Substitutions in a minibinder against LolA

The target was the outer membrane lipoprotein carrier protein LolA from Clostridiaceae.

Target sequence: MTRFKKMKSYSCNVEYTIKNPRCTTVQKATLKSEGQGNIELKFDDGRIFKYSNKDIVLSNENTKEKFTLSKEFDKFYKLSFMENIRELLLLNGENMKVIYNKEKSLGYLEIEYQLYDNNKELNKCKLFINTENSIPVEMIIFDDTGEERIKVDYSNFVVSKLVR

Starting binder sequence: PSPEEERASLQVQKLVMQDLPDDLVEHVRQVAKENLEIGRRLVALIKAIRENFGEPVAVLYPKMDLEKVFQRSKKIVEQ

Predicted complex (target, then binder):
Amino acid sequence: MTRFKKMKSYSCNVEYTIKNPRCTTVQKATLKSEGQGNIELKFDDGRIFKYSNKDIVLSNENTKEKFTLSKEFDKFYKLSFMENIRELLLLNGENMKVIYNKEKSLGYLEIEYQLYDNNKELNKCKLFINTENSIPVEMIIFDDTGEERIKVDYSNFVVSKLVR
Amino acid sequence: PSPEEERASLQVQKLVMQDLPDDLVEHVRQVAKENLEIGRRLVALIKAIRENFGEPVAVLYPKMDLEKVFQRSKKIVEQ
Repeated sequence: MTRFKKMKSYSCNVEYTIKNPRCTTVQKATLKSEGQGNIELKFDDGRIFKYSNKDIVLSNENTKEKFTLSKEFDKFYKLSFMENIRELLLLNGENMKVIYNKEKSLGYLEIEYQLYDNNKELNKCKLFINTENSIPVEMIIFDDTGEERIKVDYSNFVVSKLVR
Repeated sequence: PSPEEERASLQVQKLVMQDLPDDLVEHVRQVAKENLEIGRRLVALIKAIRENFGEPVAVLYPKMDLEKVFQRSKKIVEQ
């Protein structure tokens, strides 16, 4: 947990599996955080989301379209960022559920915590962290009936800087 | 109304406005009548919000976000 709490700069690959009543879609991206709220999602389909203090800049390499939006419009991609995970764990405090699991020789920390946006589709999360290196492995977001809506799979996770 | 104004109104209706509140649709139409390019940019913005942040989780638009778009559009027209 110490490295997880201290991550300042990092990069990884993320795969979003998103379910809605009509279909299931898979979106693959590279996630990079350079600290100080500067976060980039670069999707395999050409979309690029650049997060800063209050804004998201949406662009697309293929169409050259560009939009600047408030960060408030993002309801779910931000939930996968280490910065937002740490903030939500602080807000949940004693209310989060923590289970240590061991499967064969691997230890995983399973953290279940509530989301506060009053969103029926995005109600709570489970986060799985490898306890040996404090690297997230997977996040699952559930709706208010307990059905899985979004799964985030992390891979190739690299920590560039730690906060002291 | 001019043929160009008529086409702009139809284009706004066609591109975005299914399942949006009638007041927002009418406001966007009114903006497009007064300035076609601003109207087109507003439609493209609404579409981008819907497609990237709403539709993947079957949430068309958060109510608060649509209200912010609506109030900004009213300010543009009033100036």

Structures and outcomes alike were computed rather than measured, with each effect taken from a comparison of how the predicted interfaces scored.

1. N52Y with V59L ranked lower than the starting design. In the binder's third helix, N52 had hydrogen-bonded to target R47 and rested against target F49, while V59 only grazed target E121. The new design had no reliable predicted placement on the target. Tyrosine may have been too bulky for position 52, though its effect was not separated from that of V59L.

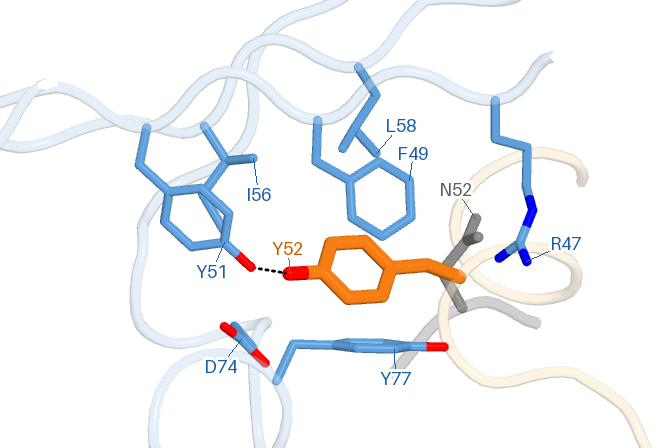
N52Y near target R47, F49 and L58, with the old side chain in gray, the new one in orange and target residues in blue. Here and below, any dashes link polar atoms that lie close in one sampled model; the text counts only contacts that most of the models share.

2. L45I with F53L was inferior to the start by the score. Both positions lay in helix 3, where L45 had touched target L69 and F53 had nestled among target F49, L58, L69, F73, D74 and Y77. No dependable complex emerged. Leucine is hydrophobic, but may have filled this largely aromatic pocket less well than a flat phenyl ring.

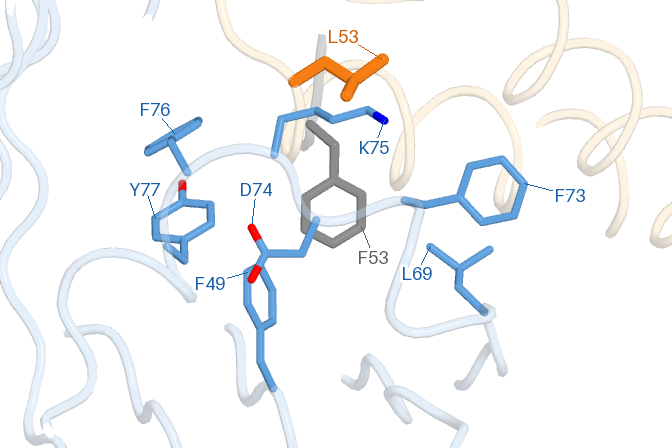
F53L among target F49, L69, F73 and Y77.

3. The design carrying F53Y and E55D ranked below the start. Binder E55, just past F53 in helix 3, had made a backbone hydrogen bond with target N20, and the new contacts could not be assigned with confidence. A tyrosine hydroxyl is costly to bury without a partner, and aspartate suits helices less well than glutamate, so either could have contributed.

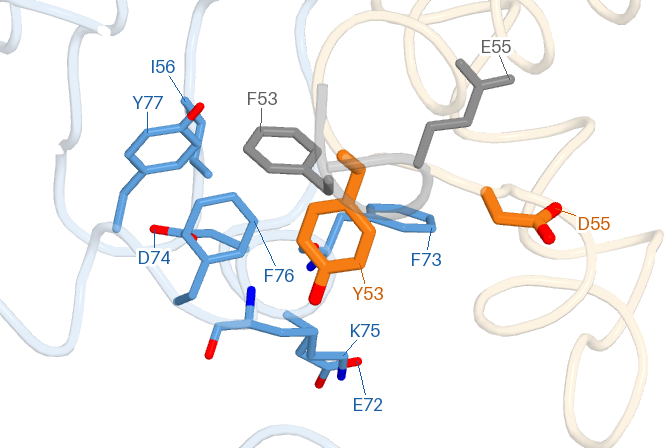
F53Y and E55D overlaid on the earlier design's pose, near target F73, D74, F76 and Y77.

4. Combining F53H with D65I gave a design inferior to the start by the score. Binder D65, in a loop, had touched target F73 and formed a salt bridge with target K75, although it also sat near the like charge of target E72. The binder's position became uncertain. Isoleucine could not keep that salt bridge, and histidine offered a more polar ring to a mostly nonpolar pocket.

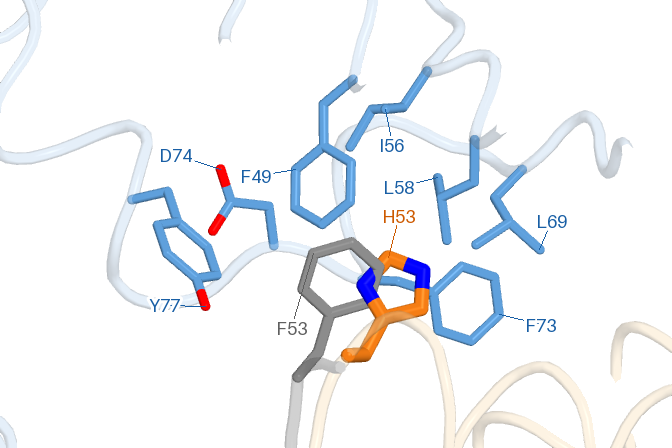
F53H laid onto the earlier design's pose, with target F49, L58, F73 and Y77.

5. With I49G and F53S, the design ranked lower than the start. I49, one helical turn from F53, had shared its contacts with target L69 and F73. The prediction settled on no clear arrangement, plausibly because two large hydrophobic side chains were gone from the same face. Glycine may also have loosened the helix.

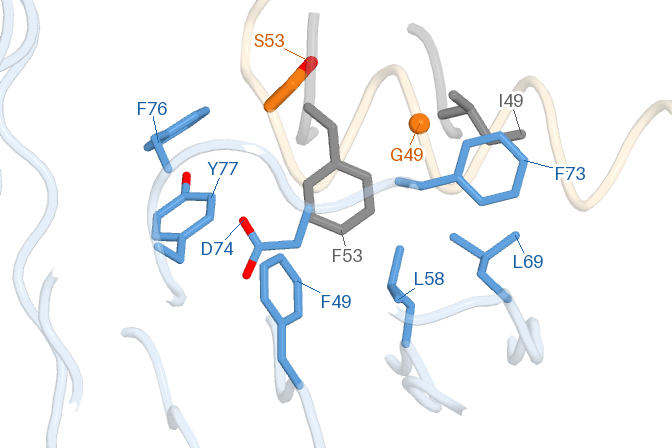
I49G and F53S on the earlier design's pose, beside target F49, L69, F73 and Y77.

6. A44V and V69A together were inferior to the start by the score. Binder A44 in helix 3 had lain against target F67, and binder V69 in helix 4 against target F73. The variant could not be placed reliably. Valine might have crowded the first contact, or alanine might have been too short to maintain the second.

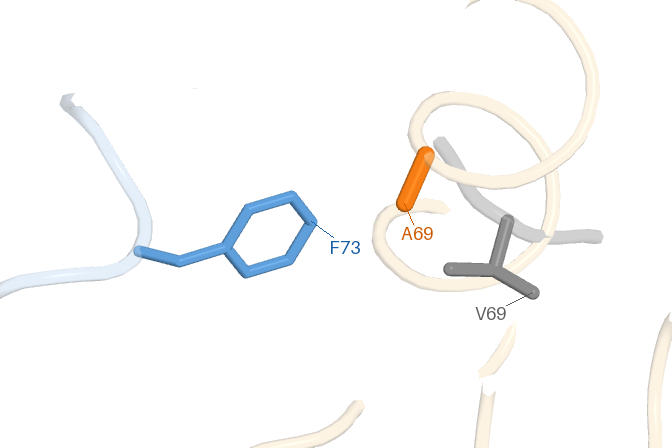
V69A superimposed on the earlier design's pose, next to target F73.

7. The pair L45F and N52I ranked below the start. L45 had contacted target L69, and N52 target R47 and F49, but no trustworthy placement remained for comparison. Isoleucine has no side-chain hydrogen-bonding group and phenylalanine needs more room than leucine, which suggested that extra nonpolar surface was no substitute for fit.

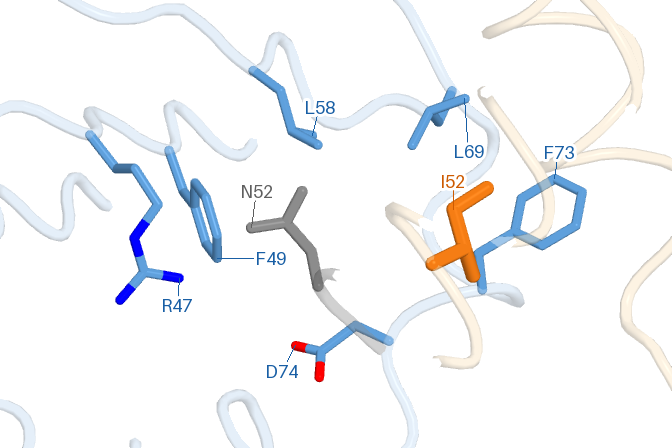
N52I on the earlier design's pose, near target R47, F49 and L58.

8. Introducing F53A and P62Y left the design inferior to the start by the score. Binder P62 had occupied a loop with no persistent target contact, whereas F53 had filled the hydrophobic pocket. The modelled binding mode became uncertain. Cutting the ring back to a methyl group was the simpler explanation, although losing proline could also have reshaped the loop.

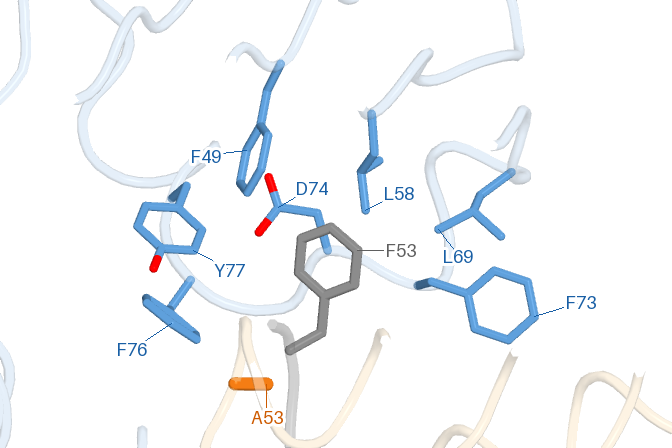
F53A overlaid on the earlier design's pose, among target F49, L58, L69 and F73.

9. F53M with K68R ranked lower than the start. Binder K68 in helix 4 had formed a salt bridge with target E72, and the variant yielded no reliable contacts. Arginine retained the positive charge, so suspicion fell more on methionine, a flexible chain replacing a rigid ring among the target's aromatic residues.

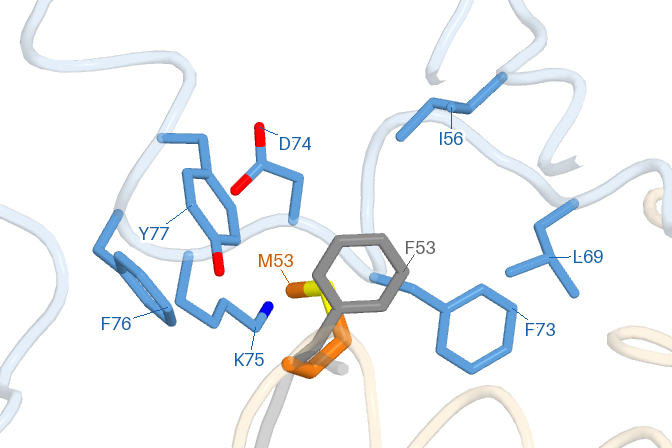
F53M laid onto the earlier design's pose, near target L69, F73, F76 and Y77.

10. A design with N52W and F53Y was inferior to the start by the score. These binder neighbors had both touched target F49, with N52 also bonding to target R47. No convincing complex was predicted. Enlarging both side chains may have kept helix 3 from seating against the target's strands.

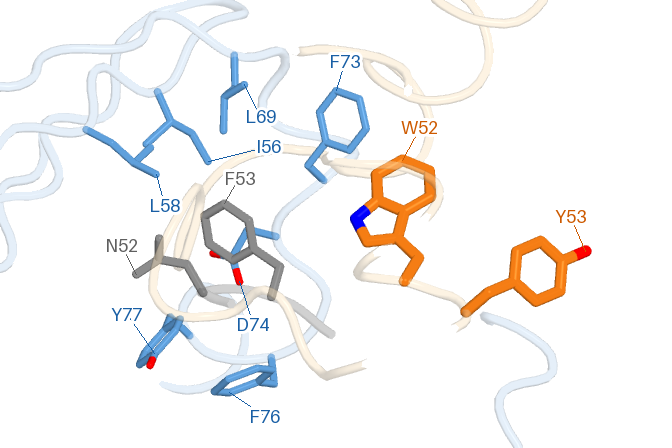
N52W and F53Y on the earlier design's pose, with target L58, L69, F73 and Y77.

11. Pairing F53H with D65E put the design below the start in rank. Unlike the isoleucine of design 4, glutamate preserved the charge that had paired with target K75, yet the placement was again unreliable. Histidine in the F53 pocket was the common factor and the likelier cause, though it was never tried alone.

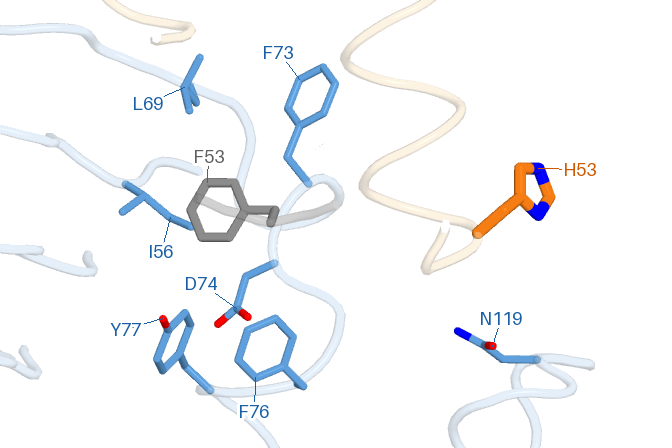
F53H superimposed on the earlier design's pose, beside target L69, F73, D74 and Y77.

12. A44N with K68R ranked about level with the start, which remained the best design so far. Binder R68 kept the salt bridge to target E72 and also packed against it. N44 only brushed target E65 and F67, where alanine had packed against F67. Binder R72 replaced binder L45 as a contact of target L69. Gains and losses may have cancelled, and the apparent tolerance of K68R pointed further to F53M as the liability in design 9.

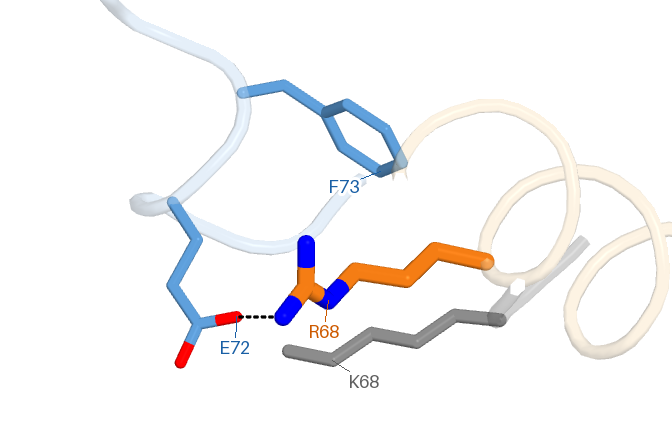
K68R beside target E72 and F73.

13. The substitutions A48D and E55N made a design inferior to the start by the score. A48 in helix 3 had sat against target F67, and E55 had made its backbone hydrogen bond with target N20. The new interface could not be defined reliably. A carboxylate pressed against a phenyl ring seemed a poor match, although E55N could also have mattered.

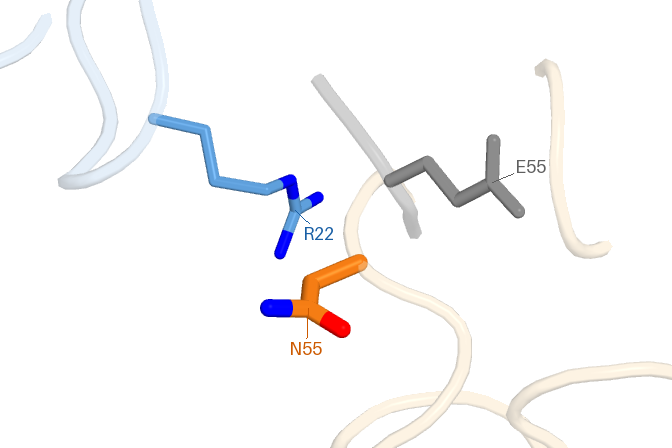
E55N on the earlier design's pose, near target R22.

14. L45V with E55F ranked lower than the start. The earlier contacts, with target L69 and N20 respectively, gave way to an uncertain placement. Valine shortened the reach of position 45 and is less favorable in a helix, while phenylalanine may have been ill suited to the polar surroundings of target N20.

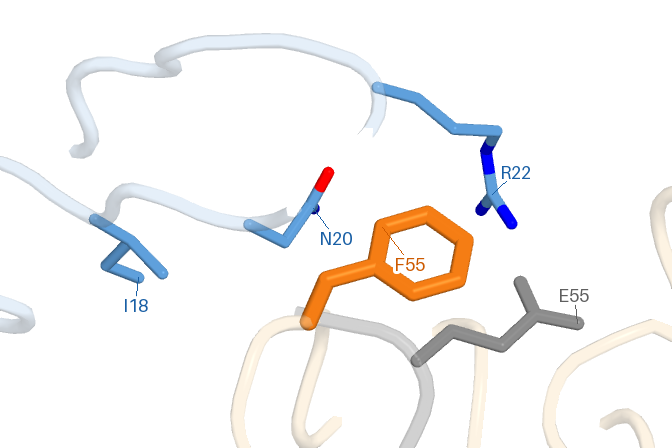
E55F near target I18, N20 and R22.

15. L20K with N35D ranked far higher than the start and became the best design so far. Both positions lay in binder loops, with no steady target contact before or after. The binder shifted on the target, and Q13 in helix 1 gained packing against target L69 and hydrogen bonds to the backbone of target T68 and S70. Binder L45 lost its contact with target L69, N52 its hydrogen bond to target R47, and P56 its contact with target I18. The effect was presumably indirect, and the contacts did not show which substitution caused it.

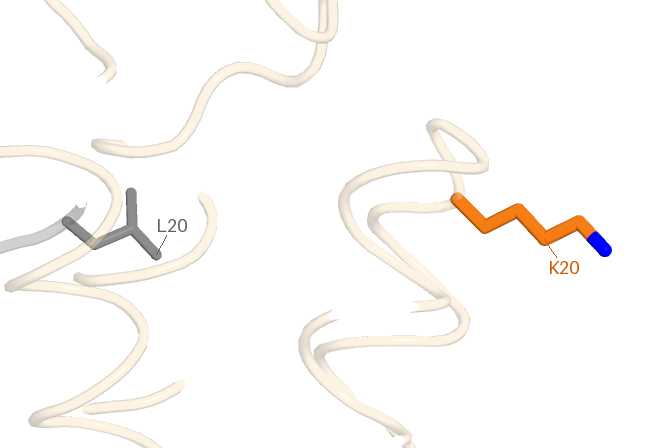
L20K with the old binder laid onto the new pose and no target residue near enough to draw.

16. Adding N52S and F70Y gave a design superior to design 15 by the score, and both were carried forward. N52 had by then packed against target F49 and L58, and serine kept only F49. Binder position 70 in helix 4 made no lasting contact with either side chain, while P56 regained target I18. The smaller serine may have let helix 3 settle more comfortably, but an indirect contribution from F70Y remained possible.

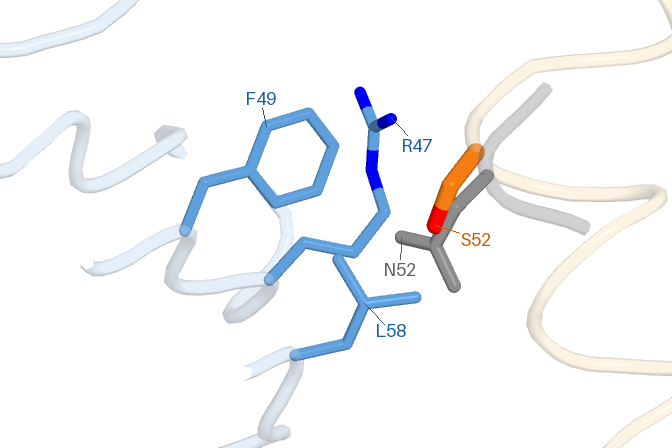
N52S beside target R47, F49 and L58.

17. A44L with S52L ranked below design 16, which stayed the best design so far. L44 reached target E65 as well as F67, and L52 reached target L58 and F73 as well as F49. Binder F53, however, lost its packing against target F49, L58 and L69. The leucines appeared to gain their contacts at the ring's expense, consistent with the lower rank of every earlier design that put a bulky residue at position 52.

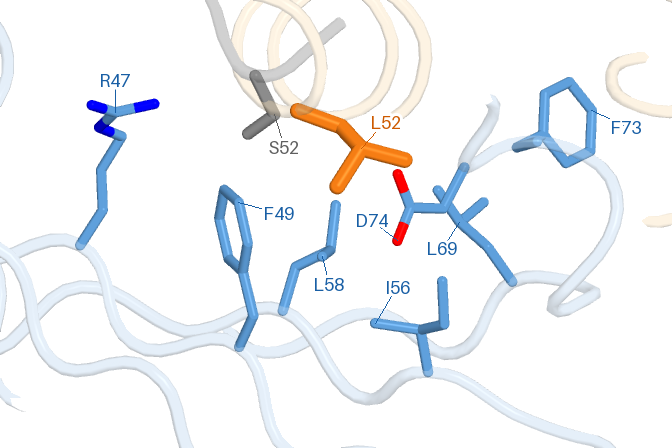
S52L among target R47, F49, L58 and F73.

18. With P1S and E37T, the design was far superior to design 16 by the score, and both were kept. Neither the binder's N-terminal residue nor position 37 in helix 3 held a steady target contact before or after. Elsewhere, S52 gained a backbone hydrogen bond with target R47 and packing against target L58, and E55 gained a hydrogen bond to target N20. Binder Q13 lost its bond to the backbone of target T68, M17 its contact with target E72, and P56 its contact with target I18. These exchanges suggested a subtle reseating but did not explain the size of the gain.

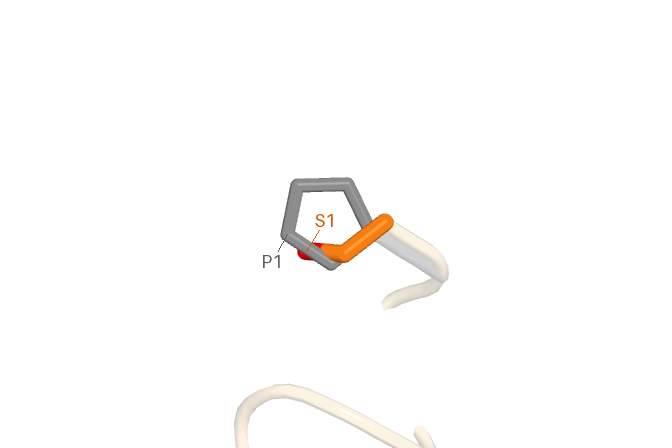
P1S with the old binder overlaid on the new pose and no target residue close enough to show.

Design 18 was the best overall, carrying P1S, L20K, N35D, E37T, N52S and F70Y. It ranked far higher than the start, and its interface was predicted with confidence.

Final binder sequence: SSPEEERASLQVQKLVMQDKPDDLVEHVRQVAKEDLTIGRRLVALIKAIRESFGEPVAVLYPKMDLEKVYQRSKKIVEQ

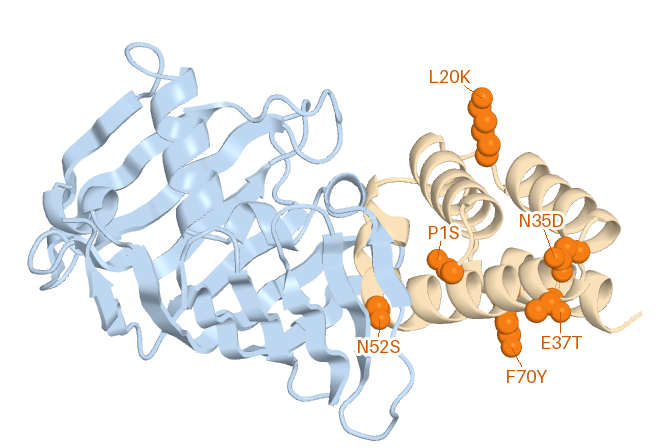
The whole final complex, with the target in pale blue, the binder in pale orange and side chains that differ from the start as orange spheres.

Against this target, the predictions favored a helix with a closely fitted hydrophobic face. At its center, binder F53 lay among target F49, L58, L69, F73, D74 and Y77, supported by I49. Binder A44, L45 and A48 covered target F67, and the small S52 fitted beside target R47, F49 and L58. Farther along, binder E55 hydrogen-bonded to target N20, P56 and V59 met target F76, and L60 met target N119 and L122. From helix 1, Q13 offered a polar side chain to the backbone of target S70 and joined V16 and M17 around target F73.

The predictions disfavored designs that replaced binder F53, even conservatively, put bulk at position 52 or a negative charge at 48, enlarged A44 with a hydrophobic residue, or exchanged L45 or E55. Because substitutions always came in pairs, each of these preferences is an inference. The largest predicted gains came with the hydrophobic face left intact and polar or charged substitutions at positions outside the interface.